The target was the gliding motility-associated lipoprotein GldH from Prevotellaceae.

Target sequence: MQRWWIGWALCVAMLCVACSERRVYDRYQHTVLSGWERNDSLKFNDIPRFQQAGCYTLDLGLRVTANYPFTTLTLVVDRMLYPSMAISRDTVTCSLVDRRGRRQGTGGISYFQYQQRLRDVRVKAGDSLVVYVRHYMKREMLPGISDVGILLQQQ

Starting nanobody, numbered sequentially along the chain: QVQLQESGGGLVQPGGSLRLSCAASGFTIEDDWMYWVRQAPEKGLEWVSTINGKNGLTYYKDSVKGRFTVSRDNAKNTLYLQMNSLKPEDAAQYYCARPDLLDRITDYRGQGTQVTVSS

A model of the two together, with the target as the first chain:
């Protein structure tokens, strides 16, 4: 019976630590609101070196004005991990309006904010990550995107 | 126009030292991850080292760690590679590079500089 109490306390402590998430990076970059050029990649090269190995969630943030002319936004996200030199490319289409016509983001006065889970990233302590984001819409100059964000949280 | 110009190569004996320079223009190296890569005869392009221009974080290929030191001078927009304890297997054409966002991992544009190691 006493061994169960000790095992229980250790299991609970480990579960609490495993469920803890910490944001290690949260930055938005401003685009040219009147026209974000298709091959003008936003560069997130100030992500701090990872101090702890583990699994991190990588999310996209979007700030989209009411004047954005489409119901979706397609982005190409490139990332490189150092020192491994691992390169990954994701093409993601964000649905700004669901099947029922509801906006997926939270609204403000001049824009609505949207967050999209991109993937989980596993890293080693001492690794560095750089992320690049460009739009992949059918038009060269994309109006109506105010900001694009990259969010990293330790799981 | 983005330009990269490498210099400082030459002939050295095993165990010798060389310092390579890469003068950049048309972009600011402080804003980029900068690379040294090399190509030896009968081999493909090989990554050597990387430095973050802003914060100075460095990474090295295992075979050069402890012998090579990458650095930069943001005021001169110039990248450096100090190569010590040179070995015959280090002989190659050395290039500096920056990321290529159009489906390539590196964008090198200079002529490179030749490093030759022979007794």
């Amino acid at each position: 019976m006493q061994r169960w109490w000790i095992g229980w306390a250790l299991c609970v402590a480990m579960l609490c630590v495993a469920c803890s998430e910490r944001r290690v990076y949260d930055r938005y970059q401003h685009t040219v609101l009147s026209g974000w050029e298709r091959n003008d990649s936003l560069k997130f090269n100030d992500i701090p070196r990872f101090q702890q190995a583990g699994c991190y969630t990588l999310d996209l943030g979007l700030r989209v004005t009411a004047n954005y002319p489409f119901t979706t936004l397609t982005l190409v996200v490139d990332r490189m991990l150092y020192p491994s030199m691992a390169i990954s490319r994701d093409t993601v289409t964000c649905s700004l309006v669901d099947r029922r016509g509801r906006r997926q983001g939270t609204g403000g006065i001049s824009y609505f904010q949207y967050q999209q889970r991109l993937r989980d990233v596993r890293v080693k302590a001492g690794d560095s990550l750089v992320v690049y984001v460009r739009h992949y819409m059918k038009r060269e100059m994309l109006p109506g995107i105010s900001d694009v964000g990259i969010l990293l949280q330790q799981q | 126009q983005v330009q990269l110009q490498e210099s400082g190569g030459g002939l050295v004996q095993p165990g010798g030292s060389l310092r390579l320079s890469c003068a950049a223009s048309g972009f600011t190296i402080e804003d980029d991850w900068m690379y040294w890569v090399r190509q030896a005869p009968e081999k493909g392009l090989e990554w050597v080292s990387t430095i973050n221009g802003k914060n100075g974080l460095t990474y090295y290929k295992d075979s050069v760690k402890g012998r090579f030191t990458v650095s930069r001078d943001n005021a001169k927009n110039t990248l450096y590679l100090q190569m010590n304890s040179l070995k015959p297997e280090d002989a190659a054409q050395y290039y500096c590079a920056r990321p290529d966002l159009l489906d390539r991992i590196t964008d090198y544009r200079g002529q490179g500089t030749q490093v030759t190691v022979s007794s």

All structures and changes in binding described here came from computation, not from experiment.

The first variant carried L57→I in the binder's CDR2, where leucine lay against target R49. It was predicted to bind better and became the best design so far. Isoleucine rested on the same arginine, while binder L101 lost its backbone hydrogen bond to target R89, so the contacts did not explain the gain.

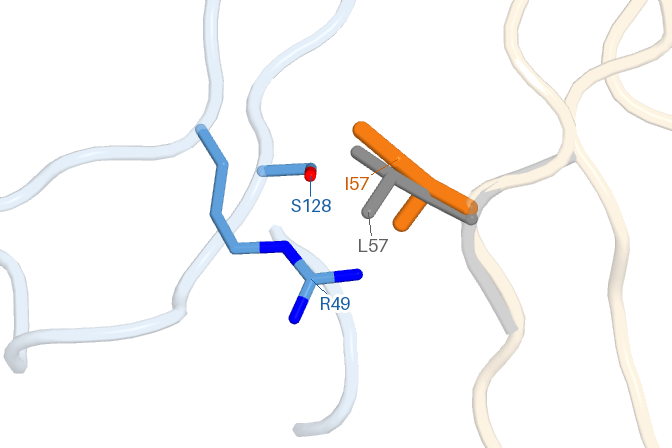
L57→I beside target R49 and S128, with the old side chain in gray, the new one in orange and target residues in blue. Only one of the repeated predictions is pictured each time, with dashes for its possible hydrogen bonds; the text follows the consensus of the predictions, so the two can differ.

W33→F/L101→F changed two loops together. In CDR1, W33 had rested against target Y82, S128 and V130, while L101 in CDR3 only grazed target Y132. Predicted affinity decreased sharply, and the pair was dropped. The nanobody could no longer be placed reliably on the target. Losing the broad tryptophan ring was a plausible cause, although its effect could not be separated from that of F101.

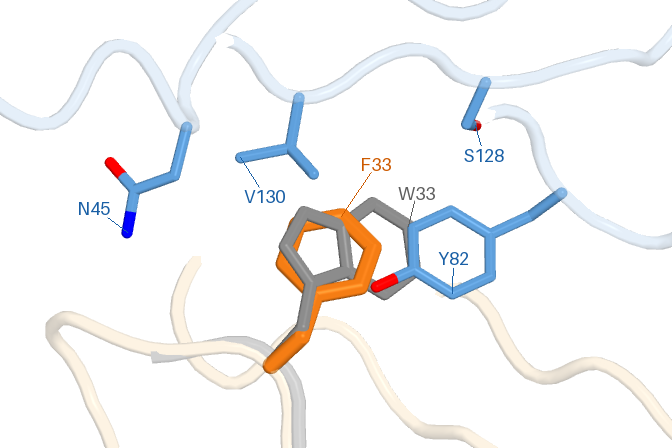
W33→F, with the variant laid onto the earlier pose, among target N45, Y82, S128 and V130.

In T50→I/D103→W, the CDR2 threonine had contacted target Y82, and the CDR3 aspartate had no persistent partner. The modelled interface improved, and both substitutions were carried forward. I50 still lay against Y82, and W103 made no lasting contact in this model. A fully nonpolar side chain may have suited the tyrosine ring better than threonine did, but this variant alone could not divide the credit.

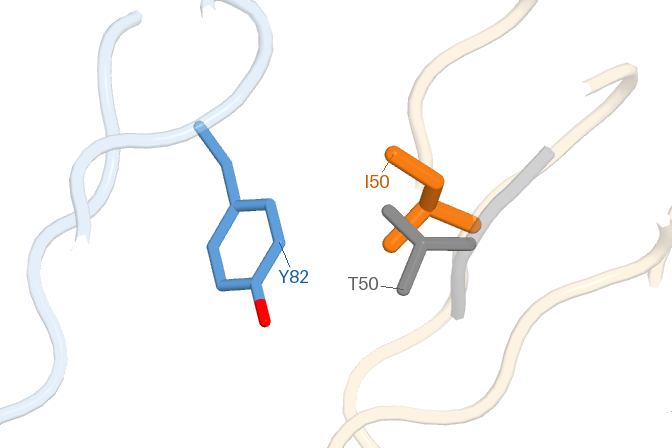
T50→I next to target Y82.

I50→T put threonine back in place of the isoleucine touching target Y82, leaving W103 in the binder. The reversal was computed to be unfavorable, so I50 stayed. Threonine still reached Y82, which suggested that the quality of the contact mattered: isoleucine offers the ring more hydrocarbon surface and has no hydroxyl to desolvate. This comparison isolated a contribution from I50 and left that of W103 unknown.

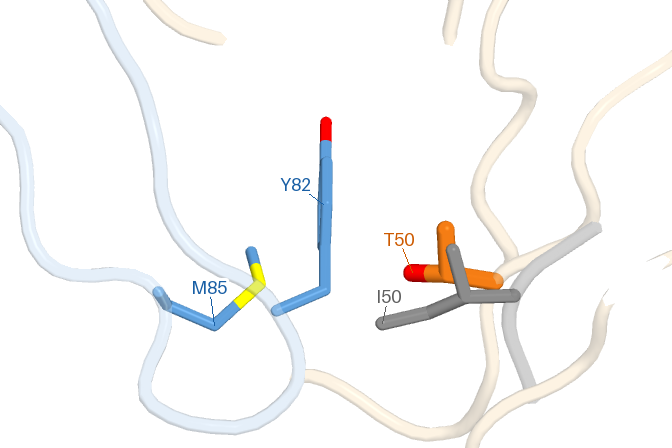
I50→T with target Y82 and M85.

E30→S shortened a CDR1 glutamate that just brushed target N45. Predicted affinity was about the same, and E30 was retained. Serine made similarly slight contact with N45, so neither length nor charge appeared to matter much at this peripheral position.

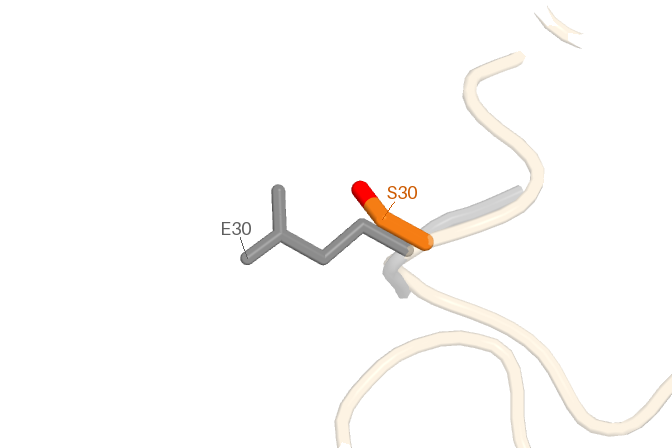
E30→S, with no target residue near enough to be drawn.

W33→K replaced the tryptophan that covered target Y82, S128 and V130. This variant was predicted to bind far worse and was set aside. No dependable binding pose emerged. A flexible, charged lysine probably could not stand in for a flat ring on this largely nonpolar patch. As a single substitution, it showed how heavily the modelled complex relied on W33.

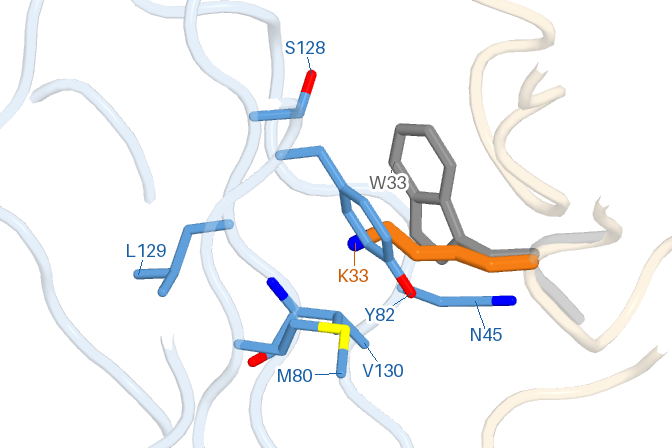
W33→K, with the variant laid onto the earlier pose, near target N45, M80, Y82, S128 and V130.

L102→S altered a CDR3 leucine that had no regular contact with the target at this stage. The substitution was computed to be roughly neutral and was not kept. Serine found no partner either. Binder W33 and N52 gained hydrogen bonds to target N45, without any evident net benefit.

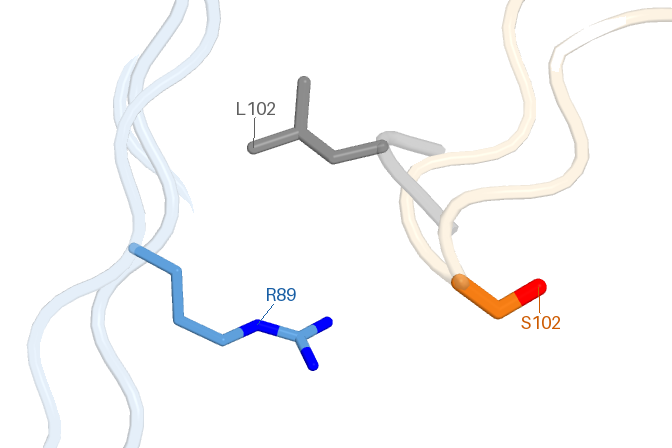
L102→S near target R89, with the old binder laid onto the new pose.

In CDR2, N55→I replaced an asparagine in glancing contact with target I47. The modelled interface neither improved nor deteriorated appreciably, and N55 remained. Isoleucine settled against target D46, and the hydrogen bonds from binder W33 and N52 to target N45 appeared again. A hydrophobic side chain presumably had little to gain beside a charged loop residue.

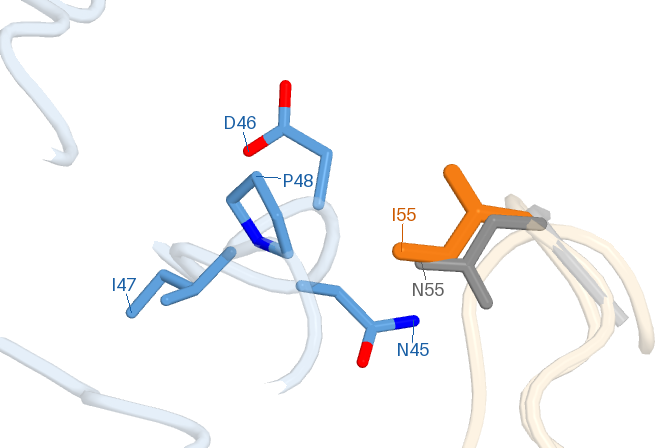
N55→I alongside target N45, D46, I47 and P48.

D107→L exchanged a CDR3 aspartate that made no sustained contact with the target. Predicted affinity increased, making this the best design so far. Leucine did not engage the target either, but other parts of the loop did. Binder L101 regained its backbone hydrogen bond to target R89, and binder L102 lay against target N39 and formed a backbone hydrogen bond to target R134. The effect was therefore probably indirect, through a shift in the conformation of CDR3.

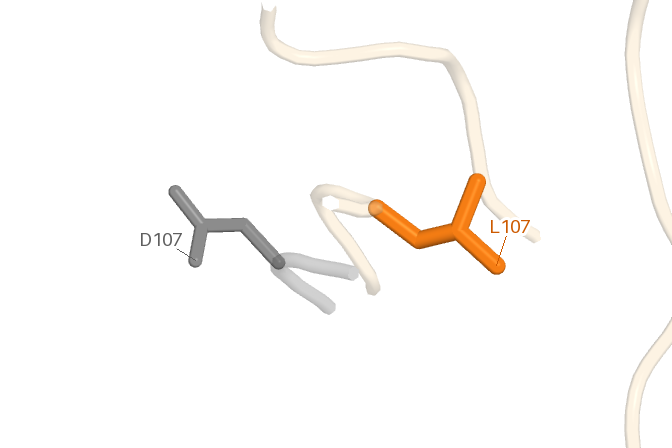
D107→L, with the old binder laid onto the new pose and no target residue close enough to show.

I50→R put arginine where isoleucine had met the ring of target Y82. The substitution was computed to be strongly unfavorable and was discarded. The prediction gave no trustworthy placement of the binder. A long, charged side chain likely could not be accommodated there, consistent with the earlier preference for isoleucine over the more polar threonine.

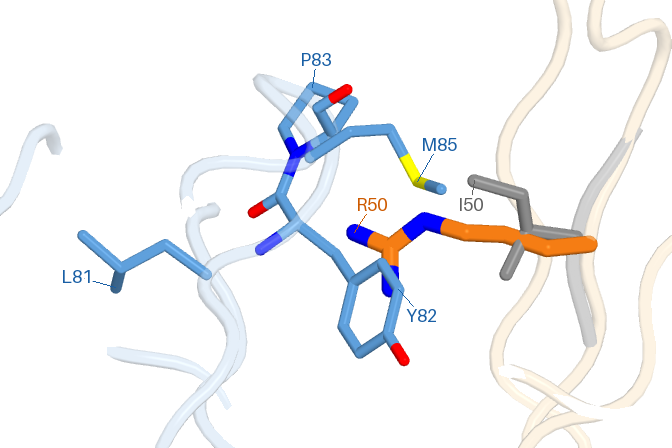
I50→R, with the variant laid onto the earlier pose, beside target L81, Y82, P83 and M85.

D32→S/P99→S replaced a CDR1 aspartate that formed a salt bridge with target K43 and a CDR3 proline that lightly touched target Y82 and Y132. The modelled interface deteriorated greatly, and neither substitution was adopted. S32 only skimmed target K43 and N45, as S99 did target M80 and Y82. Binder L101 lost its hold on target R89 and Y132. Binder R98 no longer sat near the like-charged K43, but any relief was evidently outweighed. The missing salt bridge and a looser CDR3 were both plausible causes, and the paired change could not distinguish them.

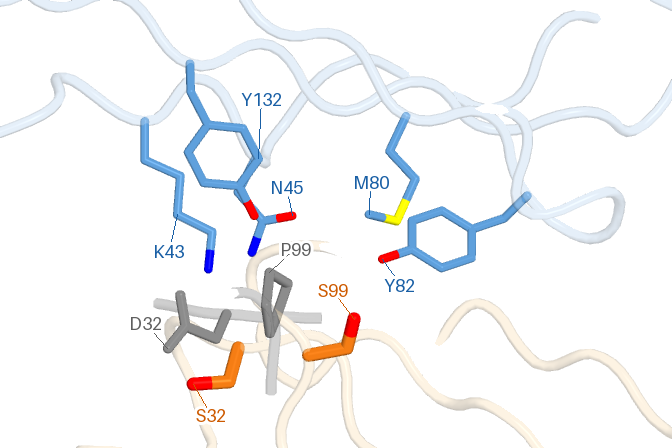
D32→S/P99→S with target K43, N45, M80, Y82 and Y132.

I57→V/P99→H changed the isoleucine lying on target R49 and the same proline at the edge of target Y82 and Y132. The variant was predicted to bind about as well as the best design so far, which stayed in place. Valine kept the R49 contact, and histidine reached target M80 and I87, while binder L102 lost its contacts with target N39 and R134. Gains and losses may have cancelled.

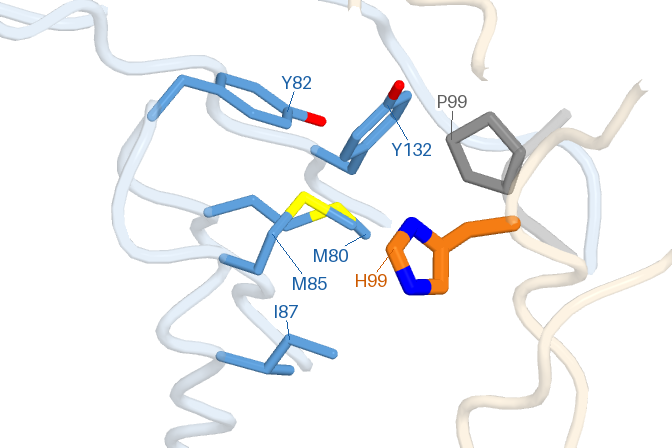
P99→H among target M80, Y82, M85, I87 and Y132.

P99→G changed only that proline, with its marginal contacts to target Y82 and Y132. Predicted affinity decreased, so proline was kept. Glycine had no stable contact with the target. Binder L101 shifted onto target R79 and M80 and lost its hydrogen bond to R89, binder L102 left target N39, and binder R98 moved away from target K43. Since histidine had been tolerated alongside V57, the likely problem was glycine's flexibility or lack of a side chain, rather than a strict need for proline.

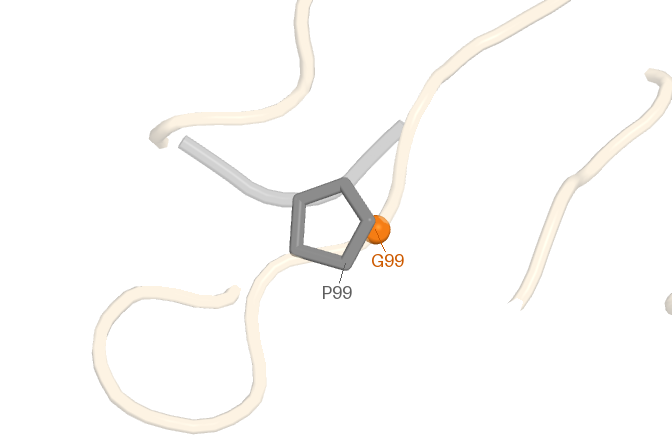
P99→G, with the old binder laid onto the new pose and no target residue within drawing range.

I105→R replaced a CDR3 isoleucine nestled against target D78, I87 and R89. Predicted binding was essentially unchanged, and the substitution was not taken forward. Arginine formed no lasting contact, even with the acidic D78. Binder L101 now touched target I87, and binder L102 traded its hydrogen bond to target R134 for packing against it. The loop seemed able to compensate for losing the I105 contacts.

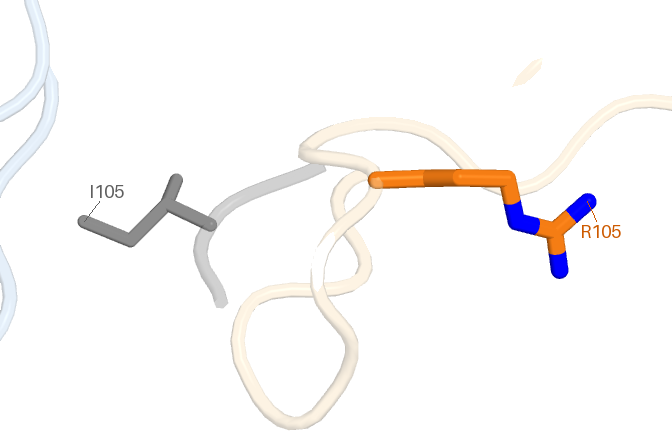
I105→R, with the old binder laid onto the new pose and no target residue near enough to appear.

I57→Y introduced an aromatic ring where isoleucine had leaned on target R49. Predicted affinity held about level, and I57 stayed. Tyrosine also lay against R49, binder Y59 gained a hydrogen bond to that arginine, and binder I105 lost contact with target R89. The position apparently had room for side chains of quite different sizes, which left leucine's poorer showing unexplained.

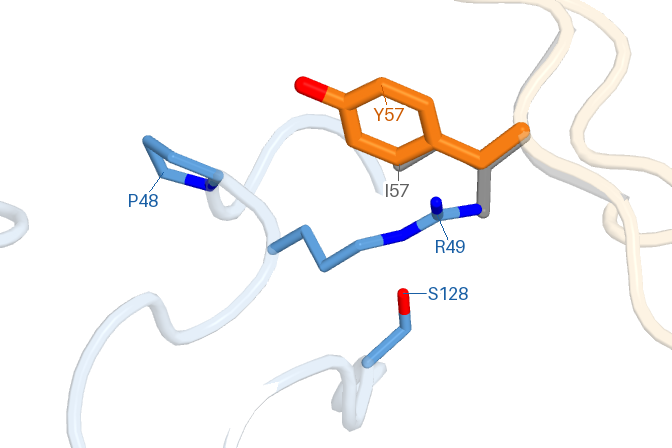
I57→Y near target P48, R49 and S128.

The best design overall carried T50→I/L57→I/D103→W/D107→L. It was predicted to bind far better than the starting nanobody, and its interface was modelled with confidence.

Final sequence: QVQLQESGGGLVQPGGSLRLSCAASGFTIEDDWMYWVRQAPEKGLEWVSIINGKNGITYYKDSVKGRFTVSRDNAKNTLYLQMNSLKPEDAAQYYCARPDLLWRITLYRGQGTQVTVSS

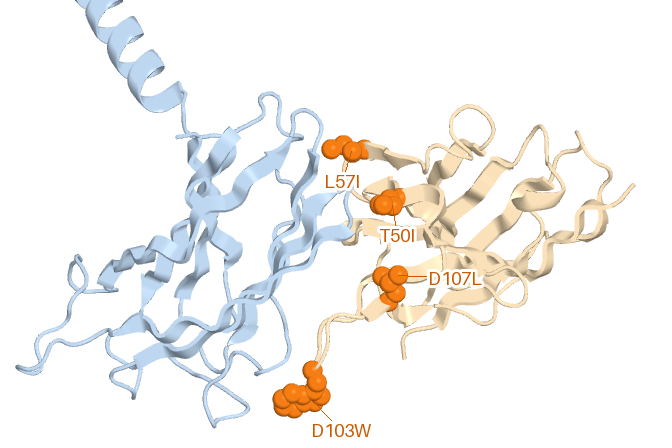
The whole final complex, with the target in pale blue, the binder in pale orange and the side chains that differ from the start as orange spheres.

Taken together, the predictions favored a binder that surrounded target Y82 and its neighboring strand residues with aromatic and nonpolar side chains. The clearest preferences were for tryptophan at binder position 33 and a compact hydrophobic residue such as isoleucine at 50. Binder Y35, W47 and Y59 completed this patch, with Y35 hydrogen bonding to target Y82, W47 resting on target M85, and Y59 hydrogen bonding to target G126 and S128, although none was varied. Alongside it, binder D31 and N52 formed hydrogen bonds with target N45, and binder D32 paired with target K43. That acidic side chain looked worth preserving, though it was never changed alone.

At binder position 57, against target R49, the predictions preferred isoleucine to leucine and accepted tyrosine, or valine in a paired change. In CDR3 they favored leucine over aspartate at 107, in a loop whose backbone bonded to target R89 through L101 and W103 and to target R134 through L102. The substitutions tried at binder positions 30, 55, 102 and 105 made little computed difference. The changes to avoid were a long, positively charged side chain at 33 or 50, glycine at 99, and the pairs W33→F/L101→F and D32→S/P99→S.